# Nanobody variants against a subtilisin inhibitor domain

The target is a subtilisin inhibitor domain-containing protein from Pseudonocardiaceae: MALTRLLTGTLVAGCAVLGLTAAPAAAQSGTLVLPSTLTLTASTGTGAKAVELTCDPVGGNHPNAQTACMELAEASGDPAAMPVRETHRFCPMIYAPIEVRAVGLWRGKPVLFRDTYANSCVRDNKSGSLFKF

The starting nanobody, numbered sequentially along its chain: EVQLVESGGGVVQPGGSLRLSCAASGFAISNAVLYWYRQAAGIERELIASITRAGITFYVDSVKGRFTISRDNSENTMYLQMNSLRAEDTGLYYCAADEFVRGTSDVDEYWGQGTLVTVSS

Structure prediction before any mutation:
Amino acid sequence: MALTRLLTGTLVAGCAVLGLTAAPAAAQSGTLVLPSTLTLTASTGTGAKAVELTCDPVGGNHPNAQTACMELAEASGDPAAMPVRETHRFCPMIYAPIEVRAVGLWRGKPVLFRDTYANSCVRDNKSGSLFKF
Amino acid sequence: EVQLVESGGGVVQPGGSLRLSCAASGFAISNAVLYWYRQAAGIERELIASITRAGITFYVDSVKGRFTISRDNSENTMYLQMNSLRAEDTGLYYCAADEFVRGTSDVDEYWGQGTLVTVSS
């Protein structure tokens, strides 16, 4: 594949040569896993919020970024395949819909996802922490 | 007043092409993530394409390779080029935008009223 100019010899910050430290970012620690970057949106009748979630390494402004990345990894980055929590709790039949979107890259693969949950209890059961912000 | 106005829908034969436009007023699309949705009769609206503020595009599998989303920030307009149209592409096409509110996680969400695409022989 394009070895990309990431290894380019011309990008020398130093005096001499490309003994370039390939530390363009702290994300280099995971070398074998491409970073993930997702914009997540949750919309209710009172307004909408969007957060950034990064994984590998974990980051962004998602309030539960660590847990969200772990749960999404269980679904191989597919929000539609997230494990349903074994809660056994009764969700009320109240219709207070939450429309959600996920747009971005999971380890280099595109994600474009949308769903509407009947209420926050259903949202929690179907997608865990991912849209809980 | 903020508006998103879709245009370019119409009747086309299978295999044909259409180009939809979504003209925005009242805000600058440069600060928004933009979306195309479609809705066939009796079905919930389906998110089919998105383009980020940086111009990175995303598609669902059913349209990938046939549809192209694009934006022209100078004309404040988003587009959807639809090629190789199929009967199952028939539906009402909506544009939507999430405009970011500086300094917060809040977005202002806007929707258009839709433009009808009919693919029939």

All structures and outcomes here are computed predictions, and none comes from a binding measurement.

1. What happens when p.Phe58Tyr and p.Tyr59Asp are made together in the binder's CDR2? Phe58 lies against the target's Val103, Gly104, Leu105, Pro110 and Leu112, while Tyr59 only grazes Leu112. The pair is predicted to be damaging, so the starting design remains the running best. Tyr58 covers the same patch, and Asp59 stays at its margin. Adding a hydroxyl and a negative charge beside a largely nonpolar surface may be costly, but the effects of the two swaps cannot be separated.

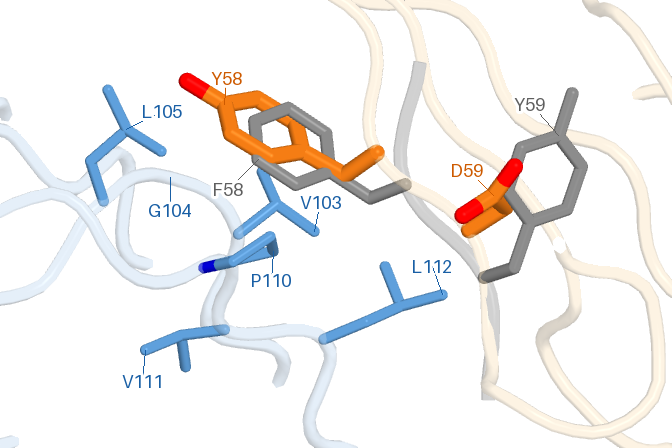
The swaps p.Phe58Tyr and p.Tyr59Asp, with old side chains in gray, new ones in orange, and target residues including Val103, Pro110 and Leu112 in blue. Dashes in these pictures mark polar contacts in a single prediction; the text goes by what most predictions agree on, which may be fewer bonds.

2. How does p.Ser105Thr in CDR3 fare? The binder's Ser105 makes a backbone-to-backbone hydrogen bond with Ala50, in a strand of the target. Predicted affinity is higher, and this variant becomes the running best. Thr105 keeps the hydrogen bond and also touches the target's Val51. The extra methyl group, or threonine's preference for an extended backbone, may help in this design, although neither need matter in every setting.

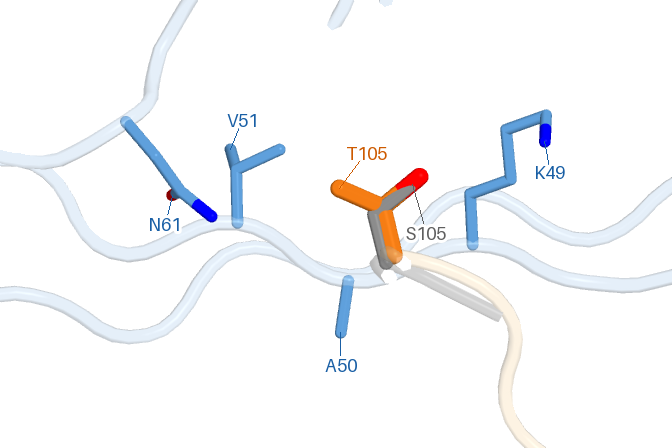
The swap p.Ser105Thr beside the target's Lys49, Ala50, Val51 and Asn61.

3. What does p.Asp106Tyr do, one position along CDR3? The binder's Asp106 forms a salt bridge with the target's Lys49. Predicted affinity is lower, and the running best keeps its aspartate. Tyr106 rests against Lys49 but has no negative charge to pair with it. The likely reading is that, in this design, contact with the ring does not make up for the lost salt bridge.

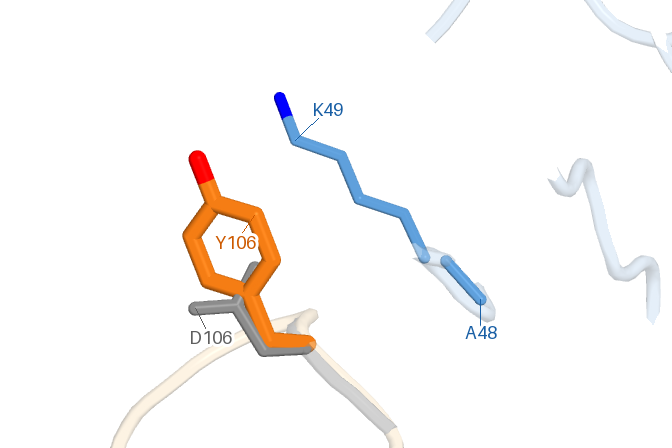
The swap p.Asp106Tyr with the target's Ala48 and Lys49.

4. What follows from neutralizing two CDR3 aspartates with p.Asp98Asn and p.Asp108Asn? Asp98 has a salt bridge to the target's Arg101, whereas Asp108 has no lasting contact with the target. The combination is predicted to be advantageous, and both swaps join Thr105 in the running best. Asn98 now hydrogen bonds to Arg101, and Asn108 still has no regular partner. Elsewhere, the binder's Tyr37 gains a hydrogen bond to the target's Glu99, and the binder's Glu109 loses contact with the target's Ala48. A less negative CDR3 might sit more comfortably near Glu99, but this variant cannot show which swap is responsible.

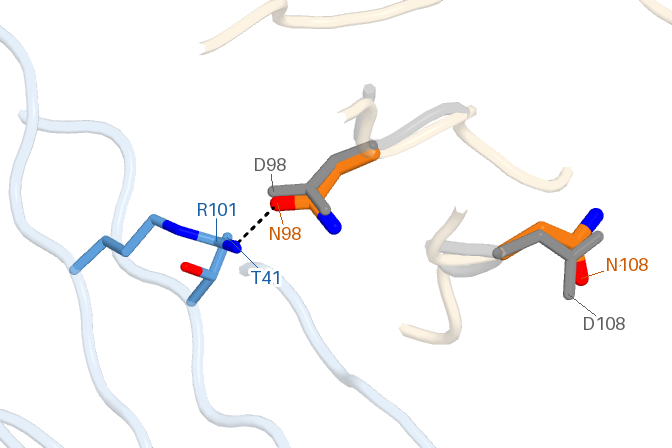
The swaps p.Asp98Asn and p.Asp108Asn, shown with the target's Thr41 and Arg101.

5. What is the effect of removing the ring at position 58 with p.Phe58Ala? In CDR2, Phe58 spans the target's Val103, Gly104, Leu105, Pro110 and Leu112. Predicted affinity is far higher, and Ala58 is carried into the running best. The alanine itself reaches only Leu112, but its CDR2 neighbors gain contacts: Thr52 meets the target's Val103, Ile56 meets the target's Gly104, and Arg53 forms a salt bridge with the target's Glu52. The ring probably props the rest of the loop away from the surface. A side chain can touch a great deal and still be in the way.

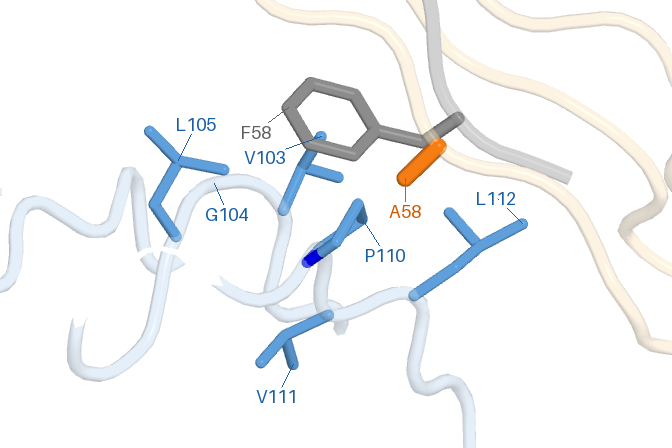
The swap p.Phe58Ala facing the target's Val103, Gly104, Leu105, Pro110 and Leu112.

6. How does the same CDR2 position respond to p.Ala58Tyr? The binder's Ala58 touches only the target's Leu112. The swap is predicted to be severely damaging, and alanine stays. Tyr58 spreads over the patch from Val103 to Leu112 that phenylalanine covers, and the contacts gained by the binder's Thr52, Arg53 and Ile56 disappear. This reversal supports the idea that a rigid aromatic ring here keeps CDR2 from settling onto the target.

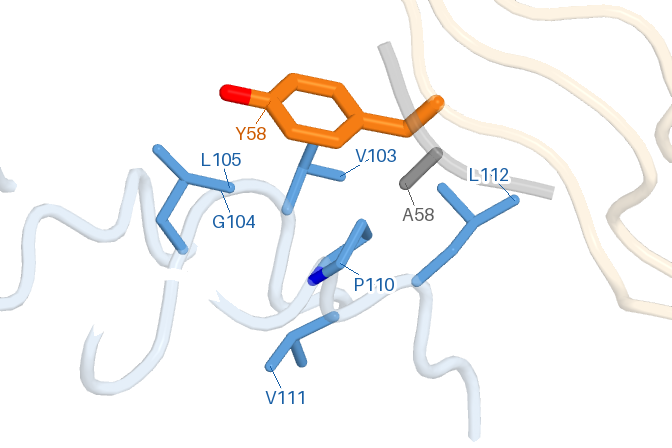
The swap p.Ala58Tyr among the target's Val103, Gly104, Leu105, Pro110 and Leu112.

7. What happens when p.Thr105Ser returns serine to CDR3? In the running best, Thr105 has its backbone hydrogen bond to the target's Ala50 but no longer shows the contact with Val51. The swap is predicted to be tolerated, with about the same result, and Thr105 is retained. Ser105 makes the same backbone bond, which needs no particular side-chain atom. Threonine's advantage in variant 2 therefore seems to depend on the rest of the design.

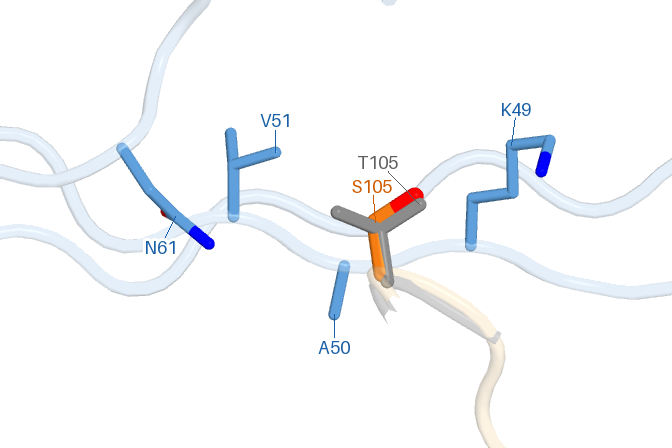
The swap p.Thr105Ser next to the target's Lys49, Ala50, Val51 and Asn61.

8. How does p.Asp106Tyr fare now that the binder carries Ala58, Asn98 and Asn108? Asp106 in CDR3 still pairs with the target's Lys49. Predicted affinity is essentially unchanged, and the running best stays as it is. Tyr106 again trades the salt bridge for simple contact with the lysine. The local contacts match those of variant 3 and do not explain the different outcome, though a better-seated CDR2 may make this charge pair less important.

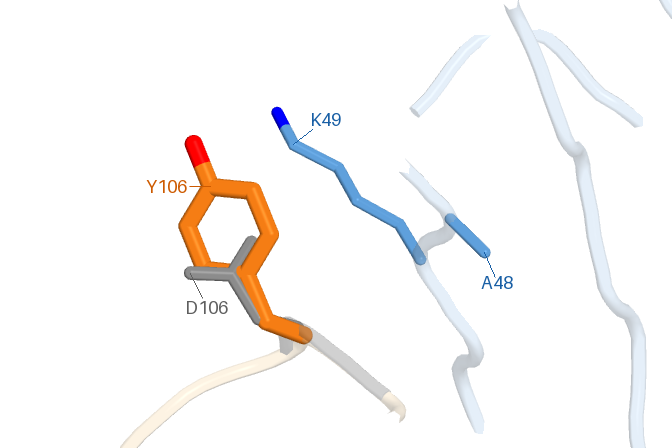
The swap p.Asp106Tyr, drawn beside the target's Ala48 and Lys49.

9. What does p.Glu109Thr do near the end of CDR3? The binder's Glu109 hydrogen bonds to the target's Ser43 and forms a salt bridge with its Arg101. The swap is predicted to be tolerated without any clear gain, so it is not kept. The shorter Thr109 makes neither interaction and only brushes the target's Ala48. The binder's Tyr37 also loses its hydrogen bond to the target's Glu99 and its contact with Arg114. These losses do not account for a level result. One possibility is that the polar interactions only just repay the cost of removing water from the groups involved.

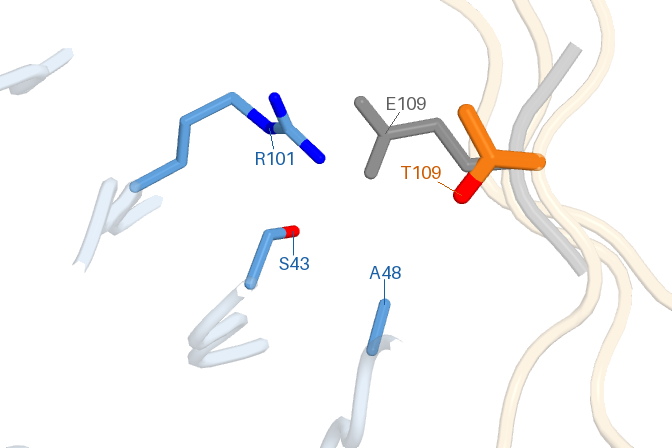
The swap p.Glu109Thr with the target's Ser43, Ala48 and Arg101.

10. What comes of p.Asn98Thr, at the other end of CDR3? The binder's Asn98 hydrogen bonds to the target's Arg101. Predicted affinity stays about level, and Asn98 remains. Thr98 also hydrogen bonds to Arg101, as the binder's Tyr35 now does. The binder's Phe100 and Glu109 pick up contacts with the target's Thr39 and Ala48, respectively, while its Tyr37 loses the bond to the target's Glu99. Either small polar side chain appears able to offer the arginine a suitable oxygen.

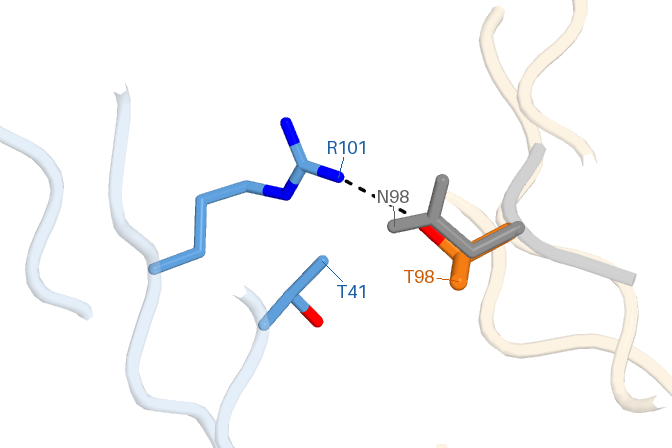
The swap p.Asn98Thr near the target's Thr41 and Arg101.

11. What happens when p.Ser50Met and p.Thr52Val make CDR2 more hydrophobic? The binder's Ser50 and Thr52 both sit against the target's Val103. Predicted affinity is far lower, and neither swap is kept. Both new residues still touch Val103, and Val52 also reaches the target's Thr39, but the nanobody shifts on the surface. Its Arg53 presses against the target's Glu52, and its Phe100 against Val51 and Glu52. Meanwhile its Tyr35 leaves the target's Arg101, and its Tyr37 leaves Glu99 and Arg114. The longer methionine may force the shift, or the lost hydroxyls may matter, and the blame cannot be divided between the swaps.

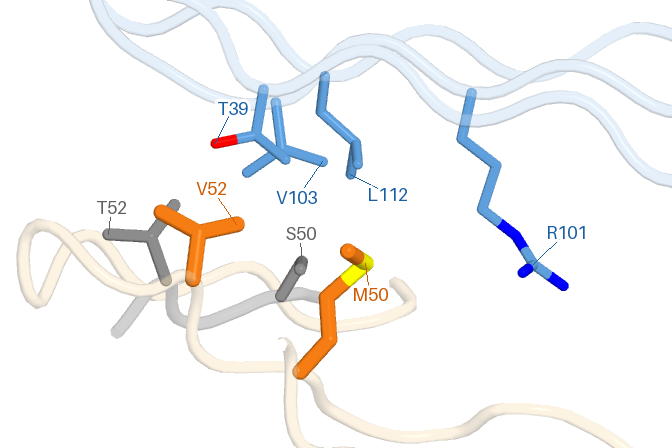
The swaps p.Ser50Met and p.Thr52Val with the target's Thr39, Arg101, Val103 and Leu112.

12. How does CDR3 respond to the larger ring of p.Asp106Trp? The binder's Asp106 has its salt bridge to the target's Lys49. Tryptophan is predicted to be tolerated, doing about as well as aspartate, which stays in the running best. Trp106 lies along the target's Gly47, Ala48 and Lys49. Together with variant 8, this suggests that the position has room for bulk and that, in the present design, ring contacts can stand in for the charge pair.

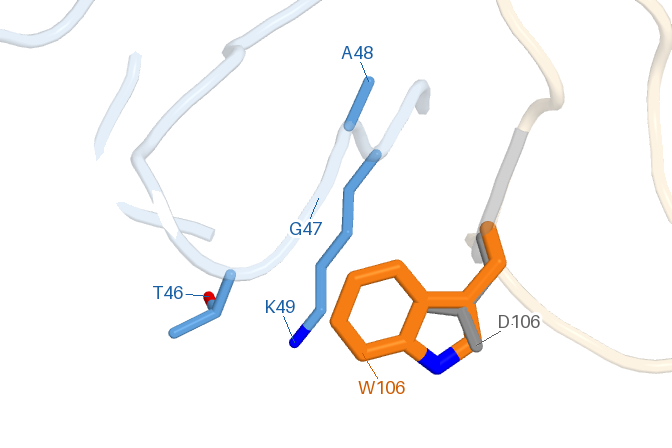
The swap p.Asp106Trp alongside the target's Thr46, Gly47, Ala48 and Lys49.

13. What does a branched aliphatic side chain do in CDR2, with p.Ala58Leu? The binder's Ala58 contacts just the target's Leu112. There is little change in predicted affinity, and Ala58 is retained. Leu58 reaches the target's Val103, Gly104, Pro110 and Leu112, while the binder's Ser50 and Thr52 lose Val103 and its Ile56 loses Gly104. Unlike tyrosine, leucine spares the salt bridge from the binder's Arg53 to the target's Glu52. It seems to replace about as much as it displaces, so the trouble with phenylalanine and tyrosine probably lies in their greater size or rigid shape.

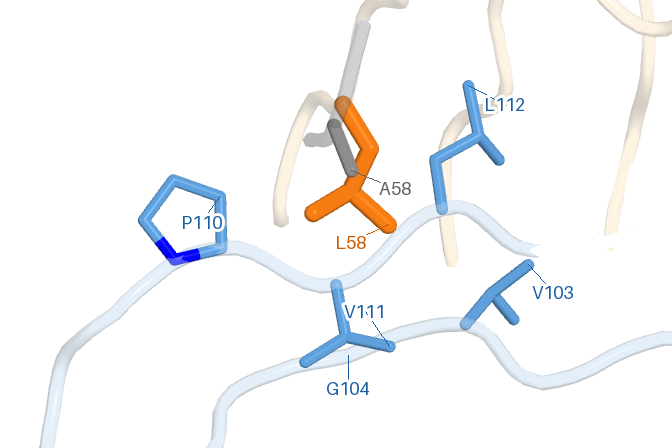
The swap p.Ala58Leu facing the target's Val103, Gly104, Pro110 and Leu112.

14. What follows from placing two charges in CDR3 with p.Thr105Asp and p.Val107Lys? The binder's Thr105 and Val107 make backbone hydrogen bonds to the target's Ala50 and Ala48, respectively, and Val107 also nestles against Ala48, Lys49 and Ala50. The pair is predicted to be severely damaging, and the running best is unchanged. No reliable binding arrangement emerges, so new contacts cannot be described. The charges may disrupt the pairing with the target strand, for instance by putting a lysine near the target's Lys49, but either swap or both could be responsible.

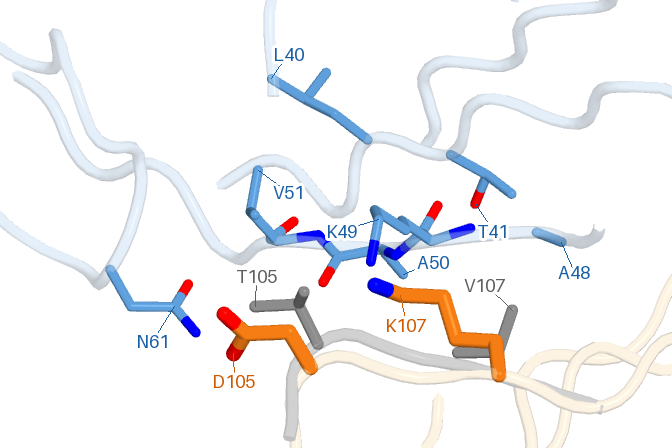
The swaps p.Thr105Asp and p.Val107Lys, laid onto the earlier design's pose, with target residues including Ala48, Lys49, Ala50 and Val51.

15. What happens when p.Asn98Asp restores a charge to CDR3 while Asn108 stays in place? The binder's Asn98 hydrogen bonds to the target's Arg101. Predicted affinity is about the same, so Asn98 stays. Asp98 regains the salt bridge to Arg101 and hydrogen bonds to the target's Thr41. In the binder, Tyr35 gains a hydrogen bond to Arg101, Leu47 touches that arginine, and Phe100 meets the target's Thr39, while Tyr37 loses its bonds to the target's Glu99 and Arg101. These changes may roughly cancel. The result hints that p.Asp108Asn contributes to the gain in variant 4, but that swap is never made alone, and position 58 has changed since.

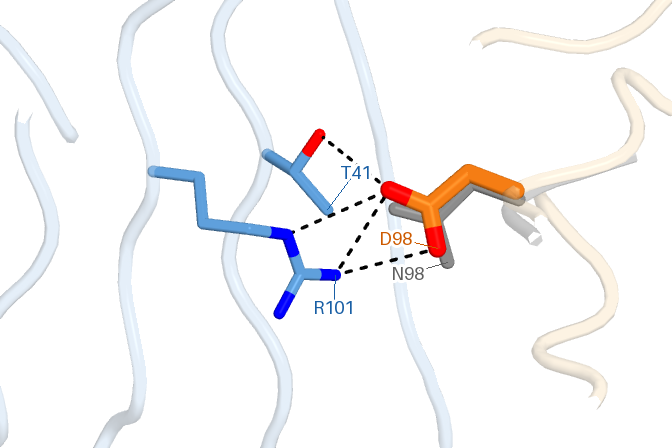
The swap p.Asn98Asp beside the target's Thr41 and Arg101.

The best design overall is variant 5, which carries p.Phe58Ala, p.Asp98Asn, p.Ser105Thr and p.Asp108Asn. Its predicted affinity is far higher than that of the start, and its interface is modelled with confidence. Its sequence is: EVQLVESGGGVVQPGGSLRLSCAASGFAISNAVLYWYRQAAGIERELIASITRAGITAYVDSVKGRFTISRDNSENTMYLQMNSLRAEDTGLYYCAANEFVRGTTDVNEYWGQGTLVTVSS

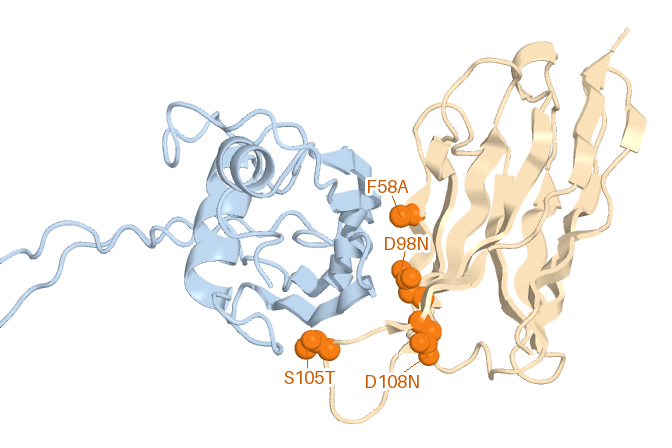
The whole final complex, with the target in pale blue, the binder in pale orange, and side chains that differ from the start as orange spheres.

Against this target, the predictions most clearly favor a CDR2 that lies close to the patch around the target's Val103, Gly104 and Leu112, with the binder's Arg53 reaching the target's Glu52. Alanine at binder position 58 allows this and leucine is tolerated, whereas phenylalanine and tyrosine are best avoided. The small Ser50 and Thr52 are favored over methionine and valine introduced together.

In CDR3, the predictions favor keeping positions 105 and 107 paired through the backbone with the target's Ala50 and Ala48. Threonine or serine suits 105 alongside Val107, while the combination of Asp105 and Lys107 is strongly disfavored. Aspartate is the safest choice at 106, opposite the target's Lys49, although aromatic rings are tolerated in the best design.

The target's Arg101 is met by the binder's Tyr35 and Tyr37, neither of which is varied, and by a small polar residue at 98, where asparagine, threonine and aspartate do about equally well. The binder's Glu109 also pairs with it but can give way to threonine. Throughout, the predictions reward side chains that let their neighbors reach the target more than those that simply make many contacts of their own.